# Fitting an antibody to a charged surface on a bacterial thioesterase domain

The site on this bacterial thioesterase domain-containing protein mixes acidic and basic side chains across helices, strands and loops. A binder that covers such groups displaces their water, so it must offer polar partners in return while still packing closely.

Target sequence: MQFTTFNEQVAEQLKSAAETTGGLAGYLGFRHTEFAAGRLVAEMDARDDLKTPFGNLHGGCLSAMVDHCLGVVFYPVIPLGSWVATTEFKLNLLRPVSSGTCVATAEIIALGRTSGVARIDICNDGRAVCVRPREPSPSSHRRRAPDVGKENRRFVGSCGRARAHGRRAGAGRRPLPL

Starting antibody Fv: VH: QVQLQESGPGLVKPSETLSLTCTVSGFSVGSYNLHWVRQAPGKGLEWLGVIDNTGTTYYNTPFTSRLTISVDTSKNQFSLKLSSVTAADTAVYYCARAAGRYLDHWGQGTLVTVSS VL: EIVLTQSPDFQSVTPKEKVTITCRASQSVIAFLHWYQQKPDQSPKLLIKHASVRASGIPSRFSGSGSGTDFTLTINSLEAEDAATYYCQQSVSKLYTFGQGTKLEIK

Folding the sequences together gives this model.
């Protein structure tokens, strides 16, 4: 996807903000390792205090990572003074995470005036990340979780959608960016 | 490959200003938080301060009146100045890069001696 | 100021033994506590990040644990090259602090 604008200063500020403090992203220890037009790479270590009693990273941490990337990846390519709110995303958990570092790659796949769509894939030590989905009950008729192979896998990763909220002519007060 | 290298005078007279430069390669100084740490002979590590990618500095409390950390993006360098030095400032000085919240790459260190 | 207190200050150990070093923080640092190894005449080297995650290239005999105020570095089956000084460091604050160090020597 080609972008008509890319604000490098905004991208650099957001790298620092994610690495330094505050909120859930700071508590989980996110850091941005790459930030280009329509592309963000972020990392989070699977430290023990983020794990479930079964010894795996809580799936909520991966969900928070996806939501974070959706809320950040658009800012360098939207007008200054605009803000982003996540409206929806779907998370497909493929493998448990028990150690090492999670790496999220976010790519904008569509960008309109009032909405954007980004794809986020998370890997752990070079493998696609999952907590294996529970098979649905017999009454739900959901598809079975795929058996995730080594190569030629069909998993496309986590995909999310975010809507960008820009300035409007005659608009009232805006929330501060997150 | 990420590398950091300290340079500067190895001998500084009391009451003068200690000045060091860290030259980096494999990354931009503008993209990371950059730290100075020192170690007096036979002693432990003492954190001095940091400059973040926006140019904001945070200094260890005893050094707030004497320490200046600055960055030169055109040379891909950052610097330390410590004014009014005494023999107590004799130490090996390290520059380091933060990966998020920890120091993942360190320079080799340079000994600075404060002596008449 | 967040003070980190290591224990012991010094330990002389036999190869193949298990070694435990502790770090206590004066207030909670969550898991933003990191361990460094410094061999004689060398720069510090990152060993454990975020209390429990080994840095790249660190042997599996090194492990870290803890959260809040009490942290432990463990060396299972000590090797001769592990003779070094070990430091904990907190980064819950932008004002970093180091512990005073723990020196390990080989008998």
């Amino acid at each position: 996807m080609q972008f008509t604008t890319f604000n490098e200063q905004v991208a650099e500020q957001l790298k620092s903000a994610a690495e330094t403090t505050g909120g859930l992203a700071g508590y989980l220890g996110f850091r941005h390792t790459e930030f280009a037009a329509g592309r963000l790479v972020a990392e989070m270590d699977a430290r023990d205090d983020l794990k479930t009693p079964f010894g795996n990273l809580h799936g909520g941490c991966l969900s928070a990572m996806v939501d974070h990337c959706l809320g950040v990846v658009f800012y360098p390519v939207i007008p200054l003074g605009s803000w982003v709110a996540t409206t929806e995303f779907k998370l497909n958990l493929l493998r448990p995470v028990s150690s090492g570092t999670c790496v999220a790659t976010a790519e904008i796949i569509a960008l309109g005036r009032t909405s954007g769509v980004a794809r986020i894939d998370i890997c752990n030590d070079g493998r696609a990340v999952c907590v294996r989905p529970r098979e649905p009950s017999p009454s739900s008729h959901r598809r079975r979780a795929p058996d995730v192979g080594k190569e030629n896998r069909r998993f496309v990763g986590s995909c999310g959608r975010a809507r960008a909220h820009g300035r409007r002519a005659g608009a009232g007060r805006r929330p501060l960016p997150l | 490959q990420v590398q950091l290298q300290e340079s500067g005078p190895g001998l500084v007279k009391p009451s003068e200003t200690l000045s060091l430069t860290c030259t980096v390669s494999g990354f931009s100084v503008g993209s990371y938080n950059l730290h100075w740490v020192r170690q007096a002979p036979g002693k432990g590590l003492e954190w001095l301060g940091v400059i973040d990618n926006t140019g904001t500095t945070y200094y260890n409390t005893p050094f707030t009146s004497r320490l200046t950390i600055s960055v030169d993006t055109s040379k891909n360098q950052f610097s330390l100045k410590l004014s009014s030095v005494t023999a107590a400032d004799t130490a090996v000085y390290y520059c380091a890069r933060a990966a998020g919240r920890y120091l993942d790459h360190w320079g080799q260190g340079t000994l600075v001696t404060v002596s008449s | 100021e967040i003070v980190l207190t290591q224990s012991p200050d010094f330990q002389s150990v036999t190869p193949k033994e298990k070694v435990t070093i502790t770090c206590r923080a004066s207030q909670s640092v969550i898991a933003f506590l990191h361990w460094y190894q410094q061999k004689p005449d060398q720069s510090p080297k990152l060993l454990i990040k975020h209390a429990s995650v080994r840095a790249s290239g660190i042997p599996s005999r090194f492990s870290g644990s803890g959260s809040g105020t009490d942290f432990t570095l463990t060396i299972n089956s000590l090797e001769a090259e592990d003779a070094a000084t070990y430091y904990c460091q907190q980064s819950v604050s932008k004002l970093y602090t180091f512990g005073q160090g723990t020196k390990l020597e080989i008998k």

All structures and binding outcomes here are computed, not measured. Numbering is sequential along each chain; binder residues carry VH or VL, and all others belong to the target.

In the starting model, VH Ser31 and VH Asn53 hydrogen-bond to the helix bearing Glu12, and VH Arg101 reaches the backbone of Gly26. VL Ile30 and VL Phe32 rest against Tyr27, while VL Lys49, VL His50, VL Ser52 and VL Val53 together cover Asp45, Arg47 and Asp48.

## Round 1

As a variant of the starting design, VH Gly30→Ser with VH Gly100→Ser and VL Ser52→Asn is predicted to be a far weaker binder. Beforehand, VH Gly30 grazes Glu12, VH Gly100 grazes Glu19 and Arg31, and VL Ser52 hydrogen-bonds to the Asp48 backbone. Replacing glycines may restrict the loops, but the variant cannot be placed reliably, and no single edit can be blamed. The starting design remains the current lead.

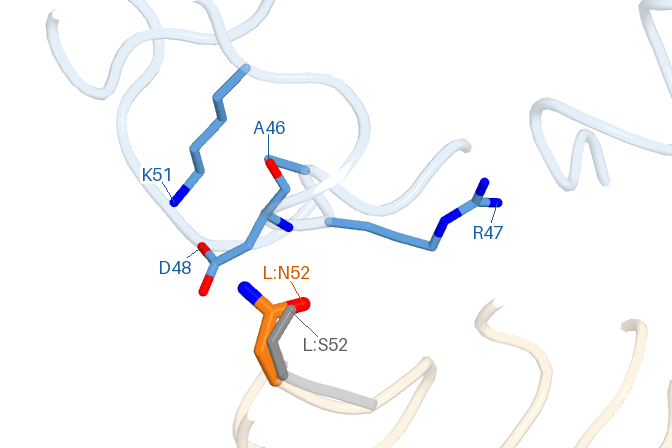
VL Ser52→Asn near Arg47 and Asp48, with the old side chain gray, the new one orange and target residues blue. Throughout, dashed lines are the polar contacts of just the one model drawn; some don't hold up in repeat predictions, and the text doesn't count them.

## Round 2

Under VH Tyr102→Phe, predicted affinity moves upward. This CDR-H3 tyrosine only brushes Arg31 and Asp45, whereas phenylalanine packs against Arg31. Removing the hydroxyl may let the ring settle against the arginine. Although VH Arg101 loses its hydrogen bond to Gly26, the edit is kept.

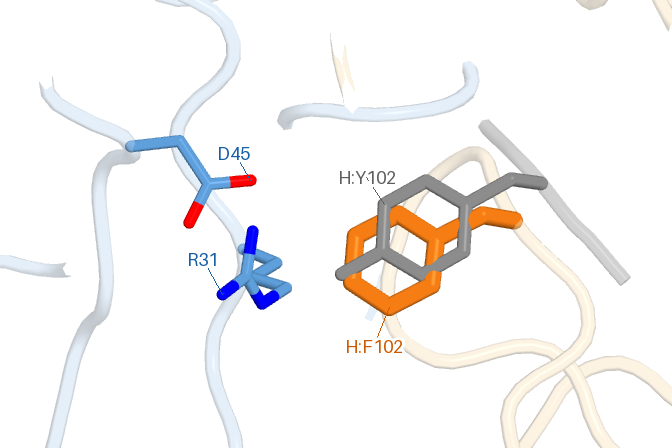
VH Tyr102→Phe beside target Arg31 and Asp45.

## Round 3

I'd call VH Ala99→His a predicted winner for binding. Alanine scarcely reaches Arg31; histidine lies against Arg31 and Thr33 and hydrogen-bonds to Arg31 and Glu43. Its ring can both donate and accept hydrogen bonds, which plausibly suits these oppositely charged neighbors. The bond from VH Arg101 to Gly26 also returns, and the edit joins the current lead.

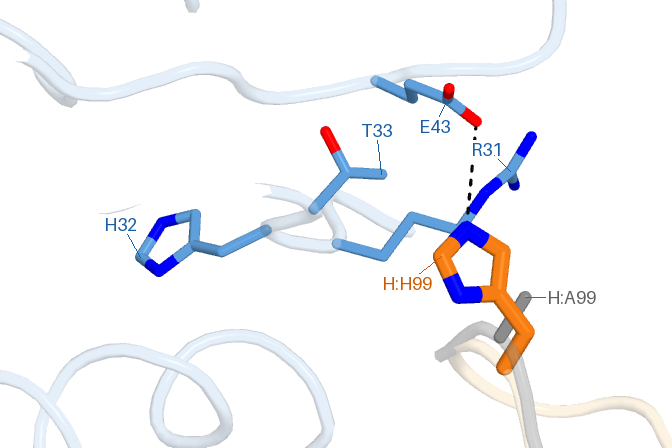
VH Ala99→His with target Arg31, Thr33 and Glu43.

## Round 4

The variant combining VH Asn33→Gly, VL Ile30→Val and VL Lys49→Gly is modelled as a much weaker binder than the current lead. The original residues supply, respectively, a hydrogen bond to Glu19, packing against Tyr27, and a salt bridge to Asp45 with a hydrogen bond to Thr101. Trimming all three probably costs more than is gained by removing the lysine's charge from beside Arg31. No dependable pose emerges, and the edits are dropped.

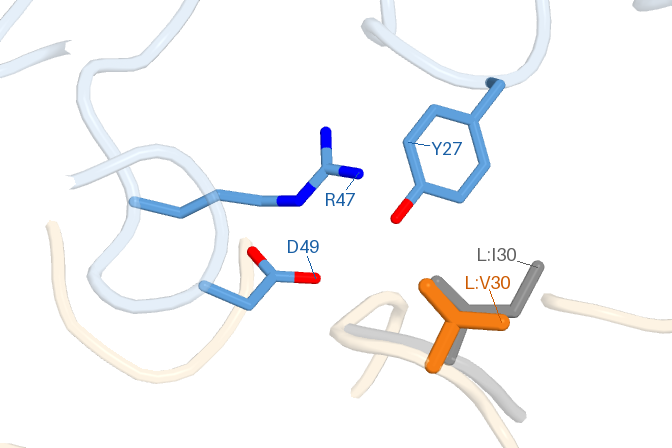
VL Ile30→Val near target Tyr27, Arg47 and Asp49.

## Round 5

Under VH Arg101→Gly, computed affinity falls sharply. The arginine hydrogen-bonds to the backbones of Thr20 and Gly26, and without it the complex has no convincing arrangement. Glycine lacks that reach and may also loosen CDR-H3, so arginine stays.

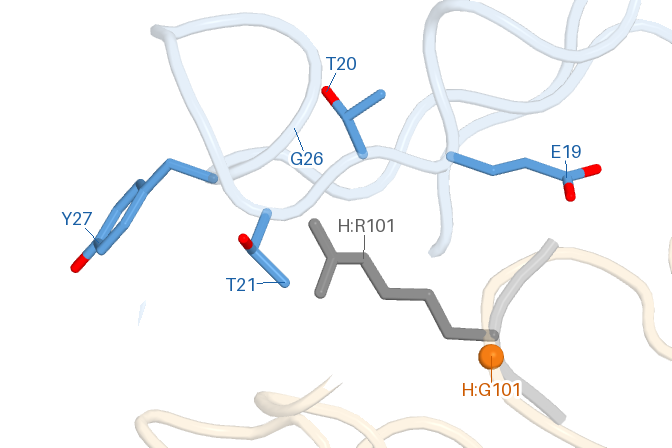
VH Arg101→Gly, laid onto the earlier design's pose, near target Thr20 and Gly26.

## Round 6

I'd call the combination of VH Tyr32→Phe, VH Asp104→Leu and VL Tyr96→Arg a winner for predicted binding. VL Arg96 forms a salt bridge with Glu19, where tyrosine has no lasting contact. VH Phe32 gives up faint contacts with Lys15 and Thr33, VH position 104 has no stable contact either way, and VH Arg101 again loses Gly26. The new charge pair is the likeliest explanation, though it is not tested alone. All three edits are carried forward.

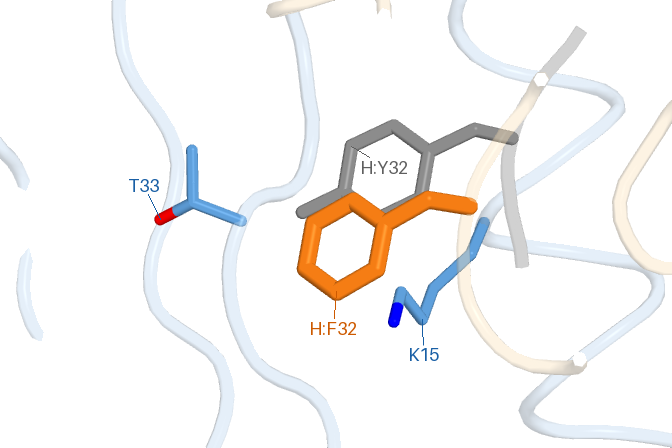
VH Tyr32→Phe near target Lys15 and Thr33.

## Round 7

As a variant of the current lead, VH Ser31→Thr is predicted to bind about equally well. Both residues hydrogen-bond to Lys15 through their own backbone, so the extra methyl group apparently adds little. Serine is retained.

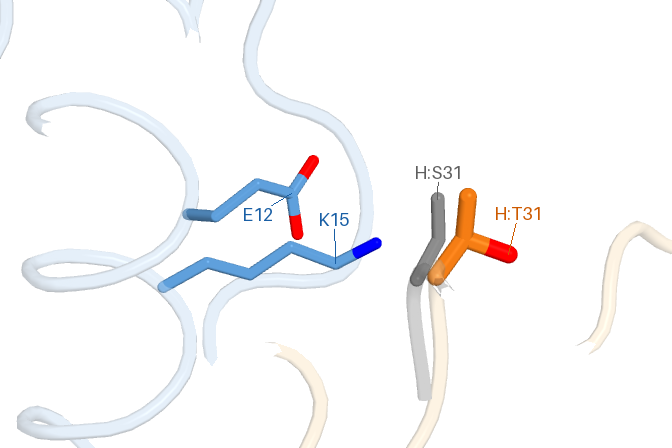
VH Ser31→Thr beside target Glu12 and Lys15.

## Round 8

Under VL Phe32→Ser, expected affinity drops steeply. The phenylalanine ring lies against Tyr27 and Gly29, while the serine variant finds no trustworthy pose. A small polar side chain presumably cannot replace that broad nonpolar contact. The current lead keeps its ring.

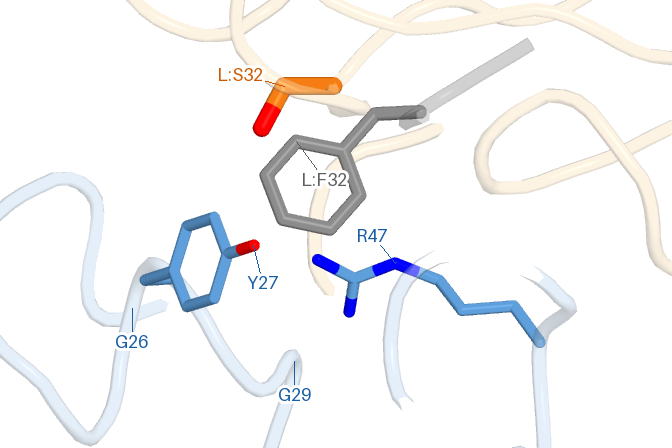
VL Phe32→Ser with target Tyr27, Gly29 and Arg47.

## Round 9

I'd call VL Ser52→Asn, now on its own, a predicted loser for binding. Asparagine preserves serine's contacts with Asp48, adds another hydrogen bond to it and packs against Arg47. Elsewhere, however, VH Ser31 switches from Lys15 to Glu12, VH Arg101 moves its hydrogen bond from Glu19 to Gly26, and VH Thr54 leaves Gln13. The local gains do not explain the decline; the larger residue may shift the whole antibody. The edit is discarded.

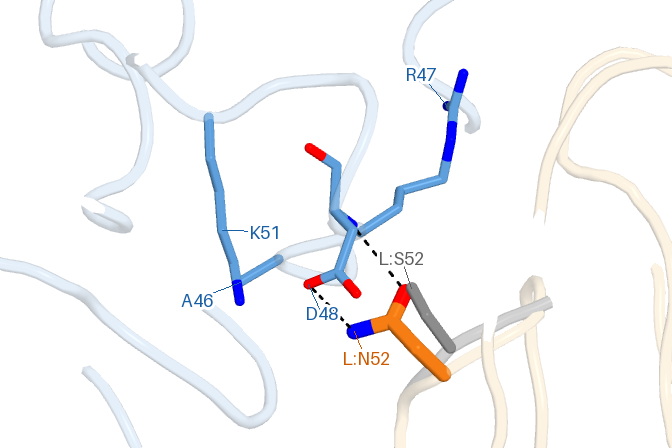
VL Ser52→Asn beside target Arg47 and Asp48.

## Round 10

The VH Asn53→Gln variant is modelled as roughly as effective a binder as the current lead. Asparagine hydrogen-bonds to Glu12, including its backbone. The longer glutamine instead rests against Lys15 and Ser16 and bonds to the Ser16 backbone. This looks like an even trade along the helix, and asparagine stays.

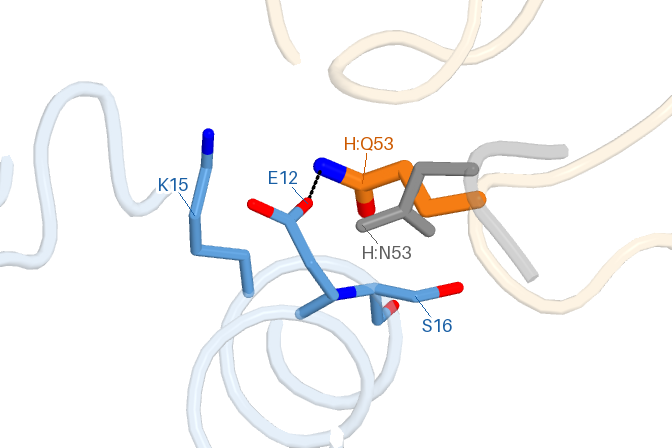
VH Asn53→Gln with target Glu12, Lys15 and Ser16.

## Round 11

Under VH His99→Asn, VH Arg101→Leu and VL Lys49→Gln together, predicted affinity moves far downward. In the current lead, VH His99 engages Arg31 and Glu43, VH Arg101 bonds to the Glu19 backbone, and VL Lys49 pairs with Asp45. Removing positive charges near these acids may be costly, but the variant's placement is uncertain and the effects cannot be separated. None is kept.

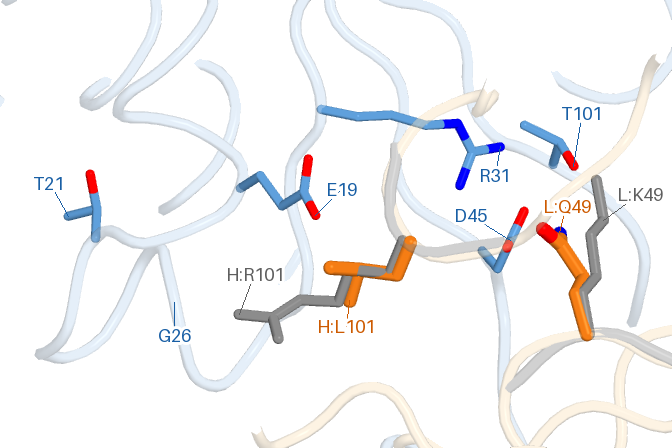
VH Arg101→Leu and VL Lys49→Gln, laid onto the earlier design's pose, near target Glu19, Arg31 and Asp45.

## Round 12

I'd call VL Ser52→Tyr a heavy loser for predicted binding. Serine fits against Asp48 and bonds to its backbone, whereas the tyrosine variant has no reliable pose. Together with the milder loss for asparagine, this suggests limited room here. Serine remains.

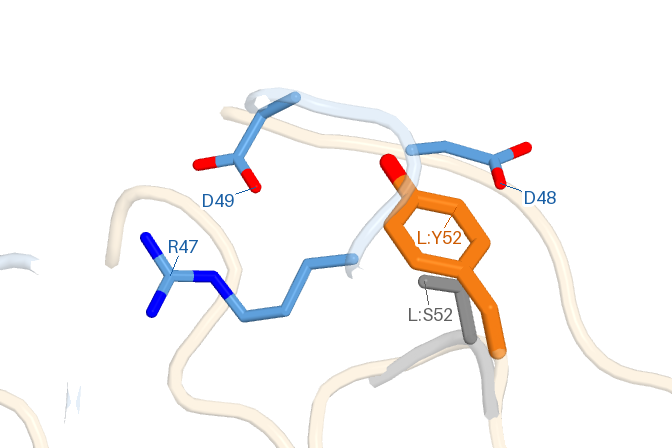
VL Ser52→Tyr near target Arg47, Asp48 and Asp49.

## Round 13

As a variant of the current lead, VH His99→Asp is a weaker binder in the prediction. Histidine's hydrogen bond to Glu43 disappears, and its packing against Arg31 dwindles to a glancing contact. Aspartate could in principle pair with arginine, but here it may be too short or be repelled by Glu43. Histidine is retained.

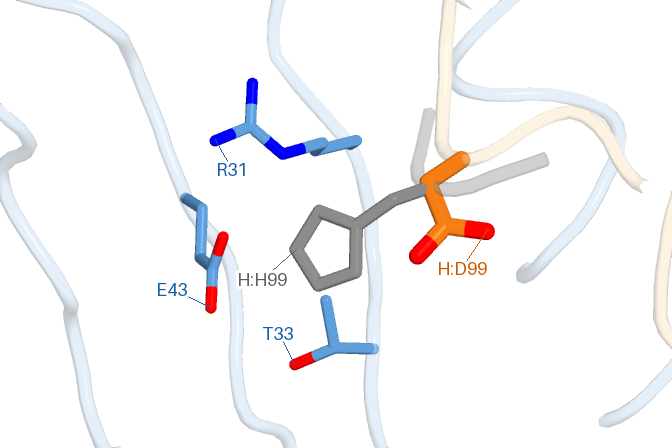
VH His99→Asp with target Arg31, Thr33 and Glu43.

## Round 14

Under VH Ser31→Asp, VH Asn33→Phe and VH His99→Asp, computed affinity moves downward. VH Asp31 loses the backbone bond to Lys15 and brings negative charge close to Glu12. VH Phe33 trades a hydrogen bond to Glu19 for packing against Ser16, Glu19 and Thr20. VH Asp99 again forfeits histidine's hold on Arg31 and Glu43. That edit is unfavorable alone, so the other two remain hard to judge. The set is rejected.

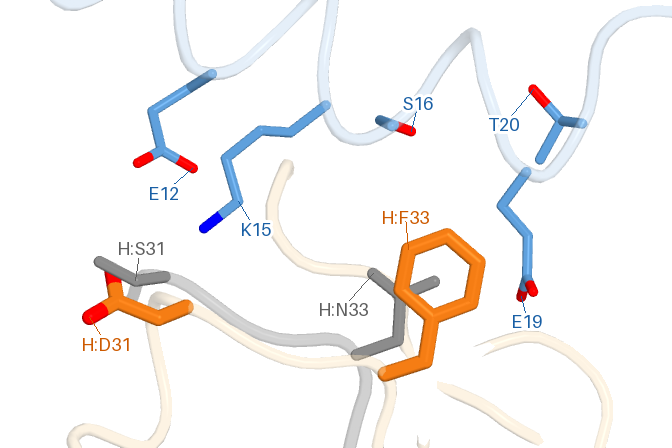
VH Asn33→Phe and VH Ser31→Asp near target Glu12, Ser16, Glu19 and Thr20.

## Round 15

I'd call VH Ser31→Glu neutral for predicted binding. The backbone hydrogen bond to Lys15 persists, as it does with threonine. Glutamate's length may let its charge avoid Glu12 more easily than aspartate's. The current lead is unchanged.

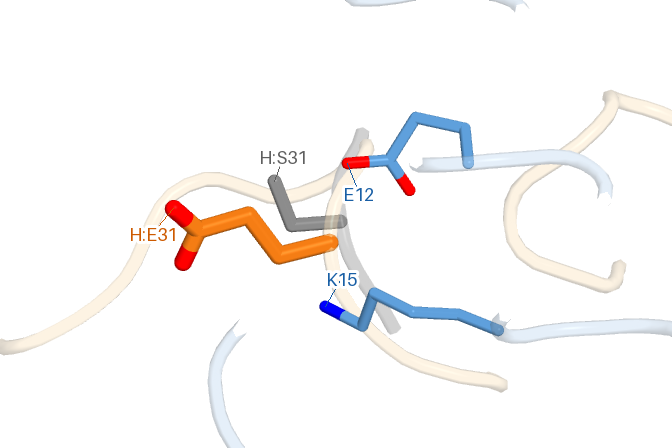
VH Ser31→Glu beside target Glu12 and Lys15.

## What this target wants from a binder

The best design is the lead from round 6, carrying VH Tyr32→Phe, VH Ala99→His, VH Tyr102→Phe, VH Asp104→Leu and VL Tyr96→Arg. It is predicted to bind far better than the start, with moderate confidence in the modelled interface.

Final design: VH: QVQLQESGPGLVKPSETLSLTCTVSGFSVGSFNLHWVRQAPGKGLEWLGVIDNTGTTYYNTPFTSRLTISVDTSKNQFSLKLSSVTAADTAVYYCARAHGRFLLHWGQGTLVTVSS VL: EIVLTQSPDFQSVTPKEKVTITCRASQSVIAFLHWYQQKPDQSPKLLIKHASVRASGIPSRFSGSGSGTDFTLTINSLEAEDAATYYCQQSVSKLRTFGQGTKLEIK

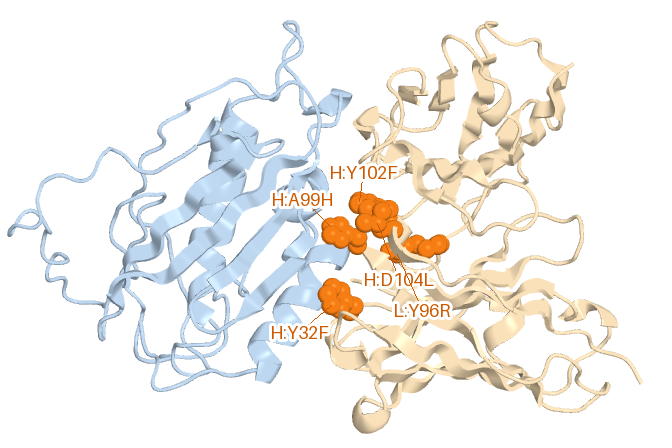
The final complex, with the target pale blue, the binder pale orange and side chains that differ from the start as orange spheres.

The predictions favor a CDR-H3 that combines packing with hydrogen bonding: VH His99 spanning Arg31 and Glu43, VH Phe102 against Arg31, and the long VH Arg101 reaching the target backbone. They also favor an aromatic VL Phe32 against Tyr27 and a small VL Ser52 beside Asp48. Positive partners for the acids, VL Arg96 for Glu19 and VL Lys49 for Asp45, look useful, although that evidence comes from combined edits.

The helix contacts appear more forgiving, accepting threonine or glutamate at VH position 31 and glutamine at VH position 53 without gain. The predictions disfavor enlarging VL Ser52, stripping the large side chain from VH Arg101 or VL Phe32, and placing aspartate at VH position 99.